# Recognition of a PilZ domain-containing protein by a helical minibinder

Target, a PilZ domain-containing protein from Methylobacteriaceae: MIERPASNLHTVFLPALCWSRRQPDFYAVTQDLSRTGITFRSASDPAVNEPLTCSIRYIGQVEARVVSSGDNQFVVRLMASRQRAAEVARTMLALAREQGRTFESARAHPRINPARKDVLVTLEDGRVLPGRLINVSSSGAALAIDHTLSRGASITIGDTAAKVVRVFRDGIGAAFAFPLDPGQVHAGIRL

Starting binder, 63 residues: MEELKKILERMRREGADPEDQMDVISRLVAESNSKKLMEIYGRWADSGNIREVLKEVFRVLFS

Co-folded model of the target and the binder:
């Protein structure tokens, strides 16, 4: 018996600029990703079957076709190669997970901009590399590092044990193994 | 909606990273029916000026 998941919708909110040959540019925001496609919220209601180009922040430009529209919401199916569609889905899913963590942590542990940004990062194999902090919260940090790291890698940022949870072109996001004390999280923080 | 606005106010007061604030705003925009807020927020899709978009969004939300 195949156990059905509770939901196959993945909520993710990303801004988008959309256009077609038939109407002027309009703004939208993604709401979720599913097997049906990408759901957007928008003040515009594009026509069903309308081809759209959507420029979605962090994703880039995608070609799509409207499959349903109405009530300030429309759903598109990507008109892309199977490889490109899979890449878009993987990226959107990673962003959805990060947004979920952001929402949870925002209630208790906002990220701060540290005054001292230079930090030493110790890799699992013992190598020590320079890094540059971007922001810090009680639960994690973002930093720039000129070394390729994989999601899931164990590292130590200064003296603080962490695991890579997000990799971007210009840096990583890491979750601390143990949350920092609230009193440590301020502009003068040293990891 | 009101929970998200409370969270956003706290994030702002505590100096939260602009990207984290924008994630909360993204959800708030998606849950609203405000054409004006969508237009201000949407400029972030093709703009690199996150601080200017934040300022305008806060002006609309908390005017």

The site had a helical part, including target Gln99, Phe103 and Arg107, which met binder helices 1 and 2. It also had a strand surface, including target Phe13, Pro15, Tyr27 and Val29, which met helices 2 and 3, and a loop bearing target Arg57 and Tyr58. All structures were models, and effects on binding were computed from them, not measured. Each mutant was compared with its parent, the best design up to that point.

## Helices 2 and 3 on the strand surface

A30I/G42H enlarged two small binder residues. Ala30 had rested on target Phe13 and Val29, with a backbone hydrogen bond to Arg41, and Gly42 had grazed target Tyr27. As for this pair, the binder ended up with far worse predicted binding. It could not be placed reliably on the target. Crowding was a plausible cause, although neither mutation could be singled out.

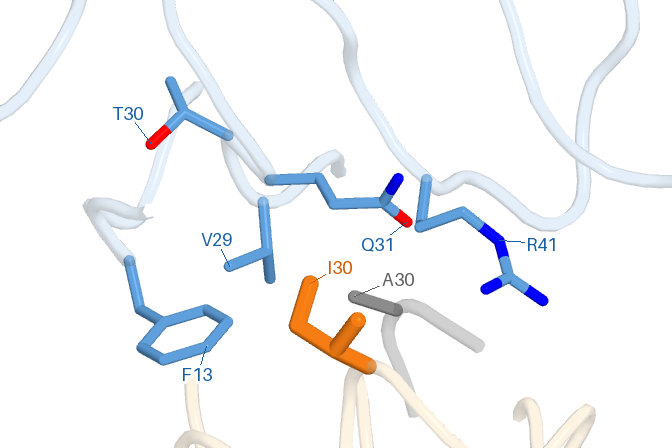
A30I is shown with target Phe13, Val29 and Arg41, the old side chain in gray, the new in orange and the target residues in blue. These views use one predicted model apiece and draw its polar contacts as dashes; the text counts only contacts that most of the models share.

I7L/A30Q changed the same alanine along with binder Ile7, which had lain against target Arg107. The pair amounted to a predicted downgrade. Leu7 added target Phe103, while Gln30 traded target Val29 for Gln31, and binder Met38 left target Tyr27. The longer residue at position 30 may have disturbed the fit, but its effect was not isolated.

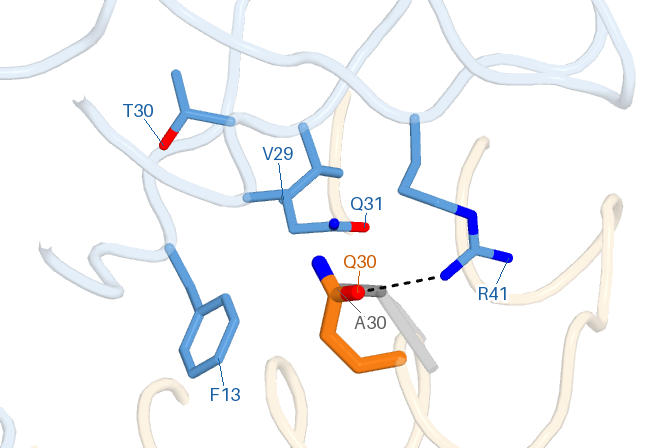
A30Q is shown with target Phe13, Val29, Gln31 and Arg41.

E31A/A45S replaced binder Glu31, which had no lasting target contact, and Ala45, which sat on target Pro15 and Ala16. Built from the starting design, this mutant was modelled as neither stronger nor weaker, and it was not kept. Ala31 stayed clear of the target and Ser45 retained the alanine's partners. Binder Asp23 lost its hydrogen bond to target Gln99 as binder Arg27 gained one to that residue's backbone, perhaps an even exchange.

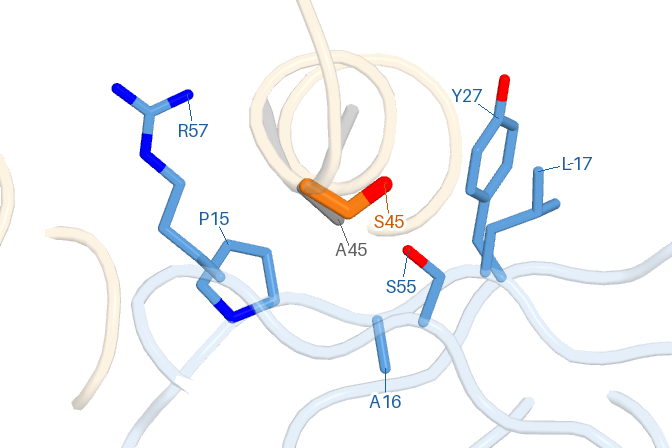
A45S is shown with target Pro15, Ala16 and Arg57, the old binder laid onto the new pose.

## Helix 1 and the adjoining loop

E3D/G15D shortened binder Glu3, which had formed a salt bridge with target Arg107, and added a charge at Gly15, a loop residue that brushed target Ile112. The prediction classed the mutant as affinity-neutral, and the parent stayed. Asp3 made no persistent contact, and Asp15 only skimmed target Asn113. The salt bridge thus seemed dispensable, as exposed ion pairs often are, unless Asp15 compensated for it.

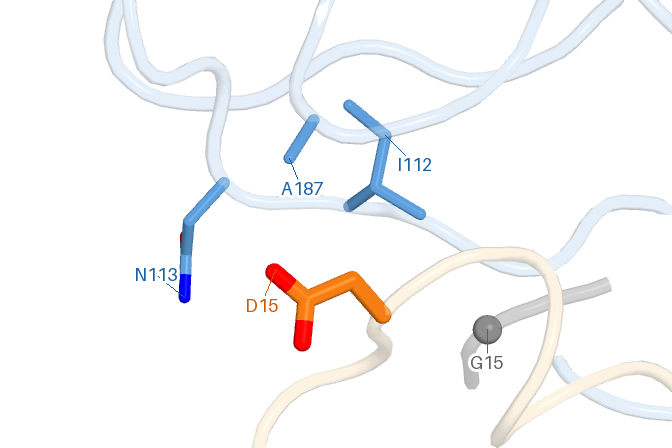
G15D is shown with target Ile112, Asn113 and Ala187.

## Around the aromatic side chains

W44Q removed a binder tryptophan that had contacted target Pro15, Arg57 and Tyr58 and made a backbone hydrogen bond to Arg57. Against the target, the mutant was predicted to perform worse than the parent. Gln44 kept only Pro15. A small, polar amide probably could not replace the broad indole surface spanning strand and loop.

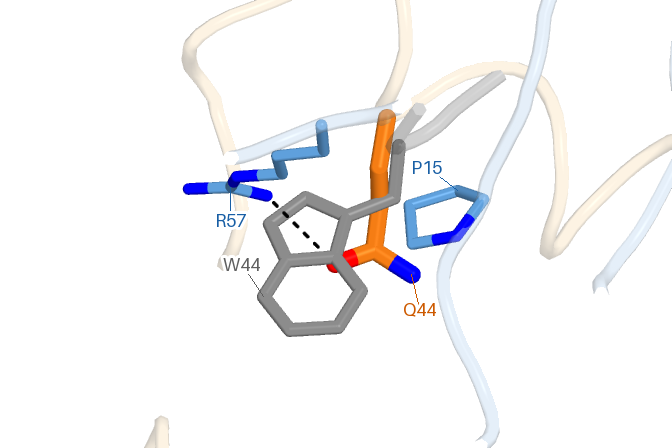
W44Q is shown with target Pro15 and Arg57, the old binder superposed on the new pose.

R27K/D46E preserved both charges. Binder Arg27 had leaned on target Phe13 and Phe103, and binder Asp46 on target Leu17. With these mutations, the design ended up binding better in the model and became the parent. Lys27 kept both phenylalanines, while Glu46 kept Leu17 and also reached target Tyr27, lying against it and forming a hydrogen bond. Glutamate's extra methylene offered a likely explanation, though a contribution from Lys27 could not be excluded.

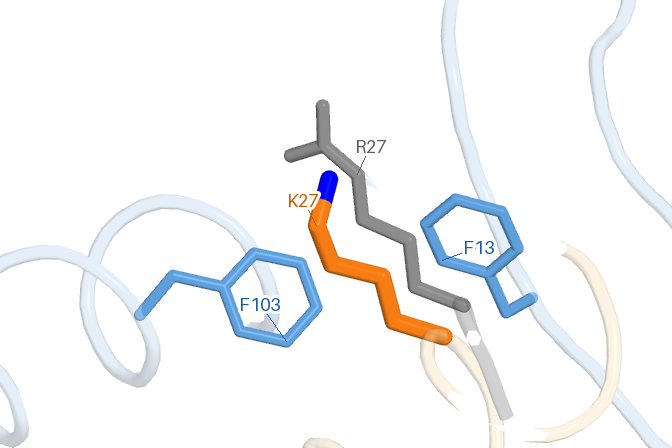
R27K is shown with target Phe13 and Phe103.

V29T substituted a hydroxyl for a methyl on binder Val29, which had only glancing contact with the target's own Val29. It was best thought of as a downgrade to predicted binding. Thr29 touched the target just as lightly, so the contacts did not explain the result.

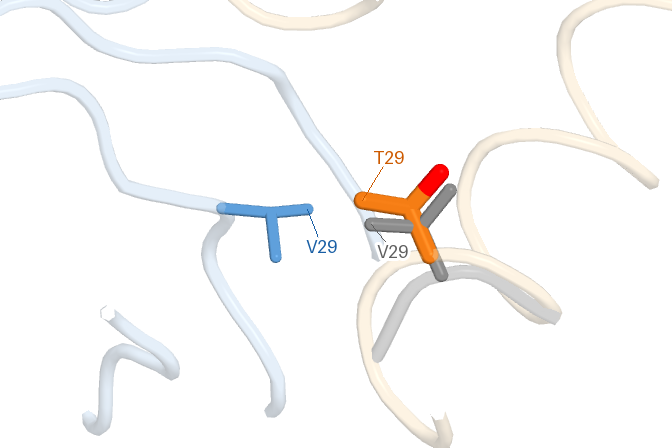
The binder's V29T is shown with target Val29.

E14D/K27L altered the binder lysine that lay against target Phe13 and Phe103. It also shortened binder Glu14, which had contacted target Val185 and His186 and shared a backbone hydrogen bond with Ala187. Built from the R27K/D46E parent, this mutant was predicted to be by far the weaker binder. Asp14 exchanged those partners for target Ile112. Leu27 kept both rings, but binder Val24 loosened from target Phe103, as did binder Glu46 from target Tyr27. Either mutation might have been responsible.

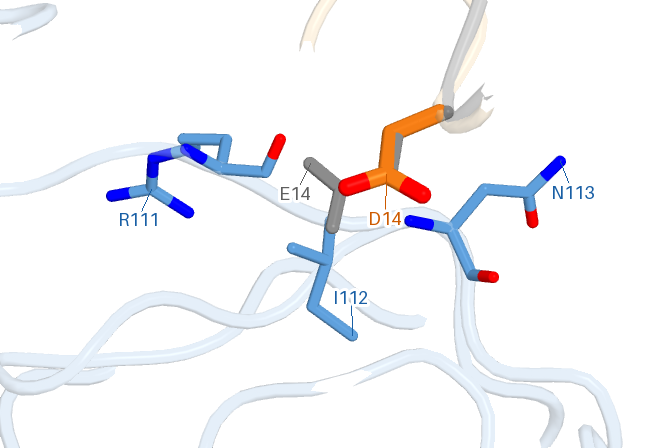
E14D is shown with target Arg111, Ile112 and Asn113, the old binder laid onto the new pose.

## The loop before helix 2

D17Y put an aromatic ring in place of binder Asp17, which had lightly touched target Arg111 and Asn113. The mutation was classed as strongly affinity-reducing in the prediction. Tyr17 found no stable partner, and the binder shifted. Its Glu3 lost the salt bridge to target Arg107 and its Arg10 the hydrogen bond to target Ala106, although its Arg51 paired with target Asp170. The aspartate may have shaped the loop or complemented the nearby positive charge.

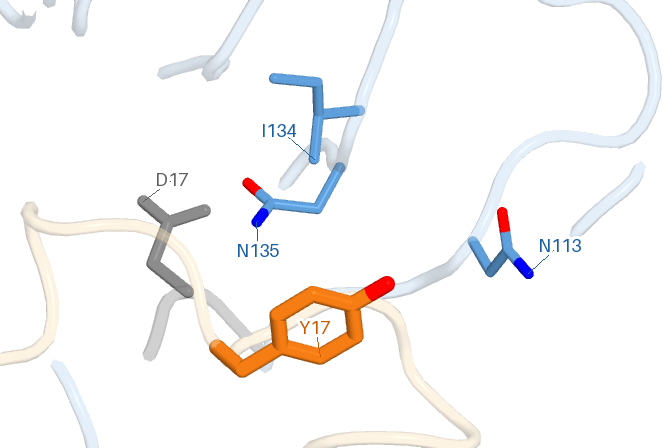
D17Y is shown with target Asn113, Ile134 and Asn135.

## Along helix 3

A45S was next made alone, at the binder alanine that rested on target Pro15 and Ala16. This mutant performed better than the parent in the model and was carried forward. Ser45 had the same partners, but binder Ser47 regained a backbone hydrogen bond to target Arg57 that had been lost with R27K/D46E. Binder Ile7 also met target Arg107, while binder Trp44 left target Tyr58. The restored bond might explain the contrast with E31A/A45S, whose parent already had it, though E31A could also have masked a gain.

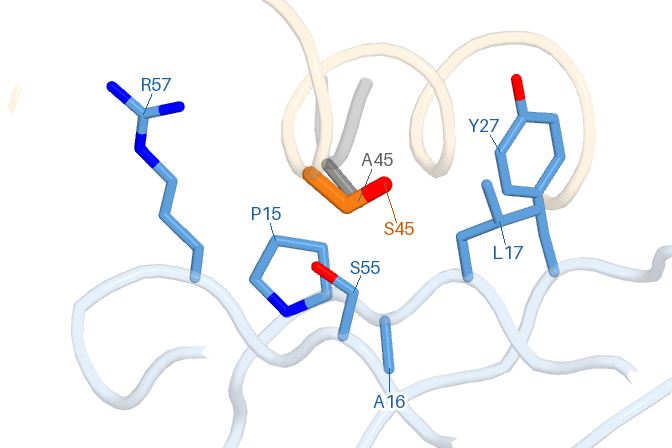
A45S is shown with target Pro15, Ala16, Ser55 and Arg57.

M38F replaced a binder methionine that had stretched across target Tyr27, Ala28 and Val29. As for predicted binding, the mutant ended up worse. Phe38 kept target Val29 but otherwise lay against Arg41, Ser42 and Ala43. The rigid ring apparently could not follow the strand as the flexible methionine had.

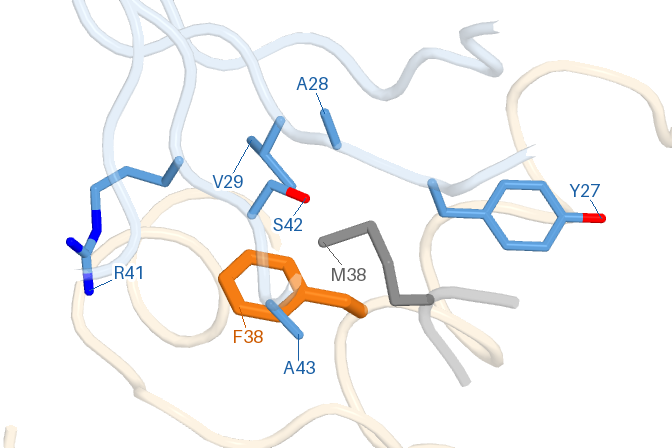
M38F is shown with target Tyr27, Ala28, Val29, Arg41, Ser42 and Ala43.

W44Y put a smaller aromatic residue in place of binder Trp44, which by then covered target Pro15 and Arg57. The change counted as a downgrade to computed binding. Tyr44 held on to target Arg57 and hydrogen-bonded to Tyr58, but lost Pro15. Glutamine had kept the proline and tyrosine the arginine, suggesting that tryptophan's value lay in reaching both.

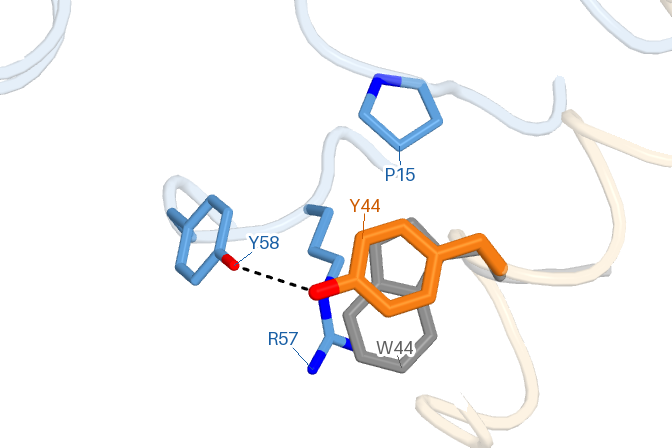
W44Y is shown with target Pro15, Arg57 and Tyr58.

V24A/E46D trimmed binder Val24, which had slight contact with target Phe103, and Glu46, which lay against target Leu17 and Tyr27 and hydrogen-bonded to the latter. Built from the Ser45 parent, this mutant was modelled as a much weaker binder. Ala24 still grazed Phe103, and Asp46 kept the hydrogen bond but lost the packing. Binder Asp23 also lost its hydrogen bond to target Gln99. The result was consistent with a need for glutamate's reach, although lost bulk at position 24 could have mattered as much.

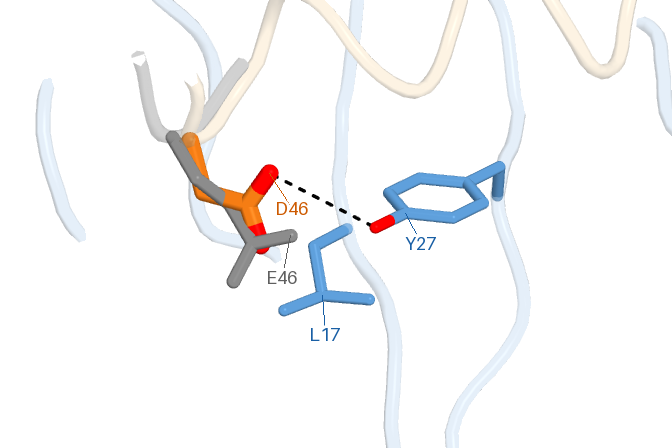
E46D is shown with target Leu17 and Tyr27.

G42V added a branched side chain where binder Gly42 had just brushed target Tyr27. Against the target, the mutant was predicted to perform far worse than the parent. Val42 pressed on Tyr27, but binder Arg43, Ser45 and Glu46 lost their packing with target Tyr27, Ala16 and Leu17, respectively. Valine probably acted as a wedge under helix 3, an interpretation that also fitted the earlier mutant containing His42.

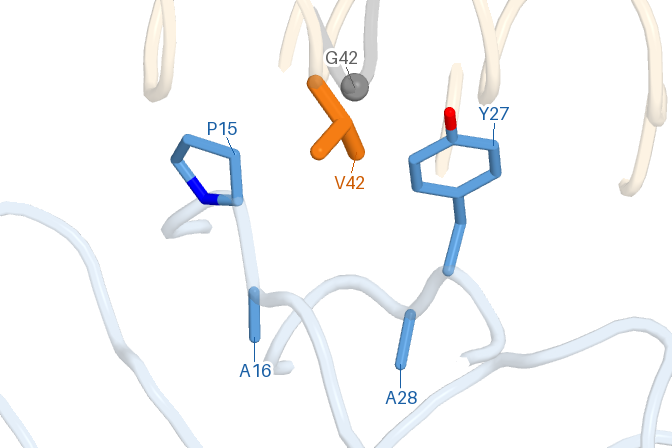
G42V is shown with target Pro15, Ala16, Tyr27 and Ala28, the old binder superposed on the new pose.

E39R reversed the charge of binder Glu39, which had made only marginal contact with target Tyr27. The prediction classed it as affinity-enhancing, and it was kept. Arg39 remained just as marginal, and binder Met38 lost target Val29, so the contacts did not account for the gain. Longer-range electrostatics was one possibility.

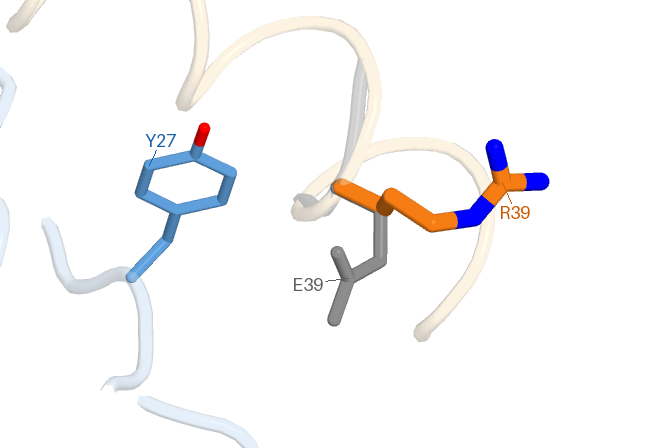
E39R is shown with target Tyr27, the old binder laid onto the new pose.

## The interface as a whole

The best design carried R27K/E39R/A45S/D46E. It was predicted to bind far better than the starting binder, through a confidently modelled interface.

Final binder: MEELKKILERMRREGADPEDQMDVISKLVAESNSKKLMRIYGRWSESGNIREVLKEVFRVLFS

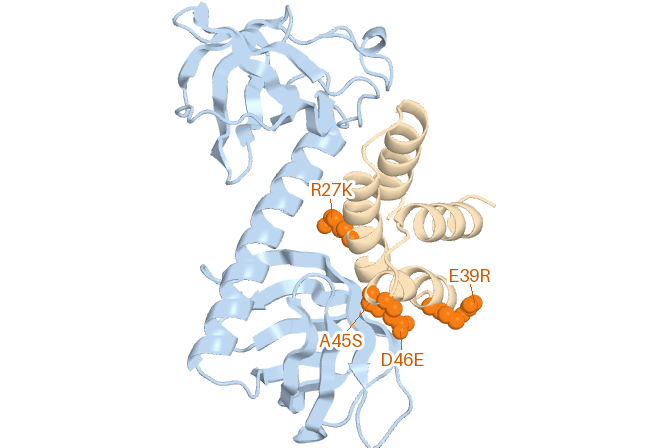
The final complex is shown with the target in pale blue, the binder in pale orange and the side chains that differ from the start as orange spheres.

The predictions favored a binder whose helix 3 lay close along the target's strands. That meant a flexible Met38, no side chain at Gly42, a small Ser45 against target Pro15 and Ala16, and a Trp44 broad enough to span target Pro15 and Arg57. They also favored Glu46 reaching target Leu17 and Tyr27, together with Lys27 against target Phe13 and Phe103, although neither was tested alone. Binder Arg10, Asp20 and Asp23 supplied hydrogen bonds to the target's helical part.

At the binder's lightly contacting positions, the models preferred Asp17, Val29 and Arg39 to the alternatives tried, so sparse contact did not make a position free to vary. They argued against bulk at position 42, a phenyl ring at 38 and smaller residues at 44. Less certainly, because the evidence came from paired mutations, they also argued against enlarging Ala30 or shortening Glu14, Val24 or Glu46.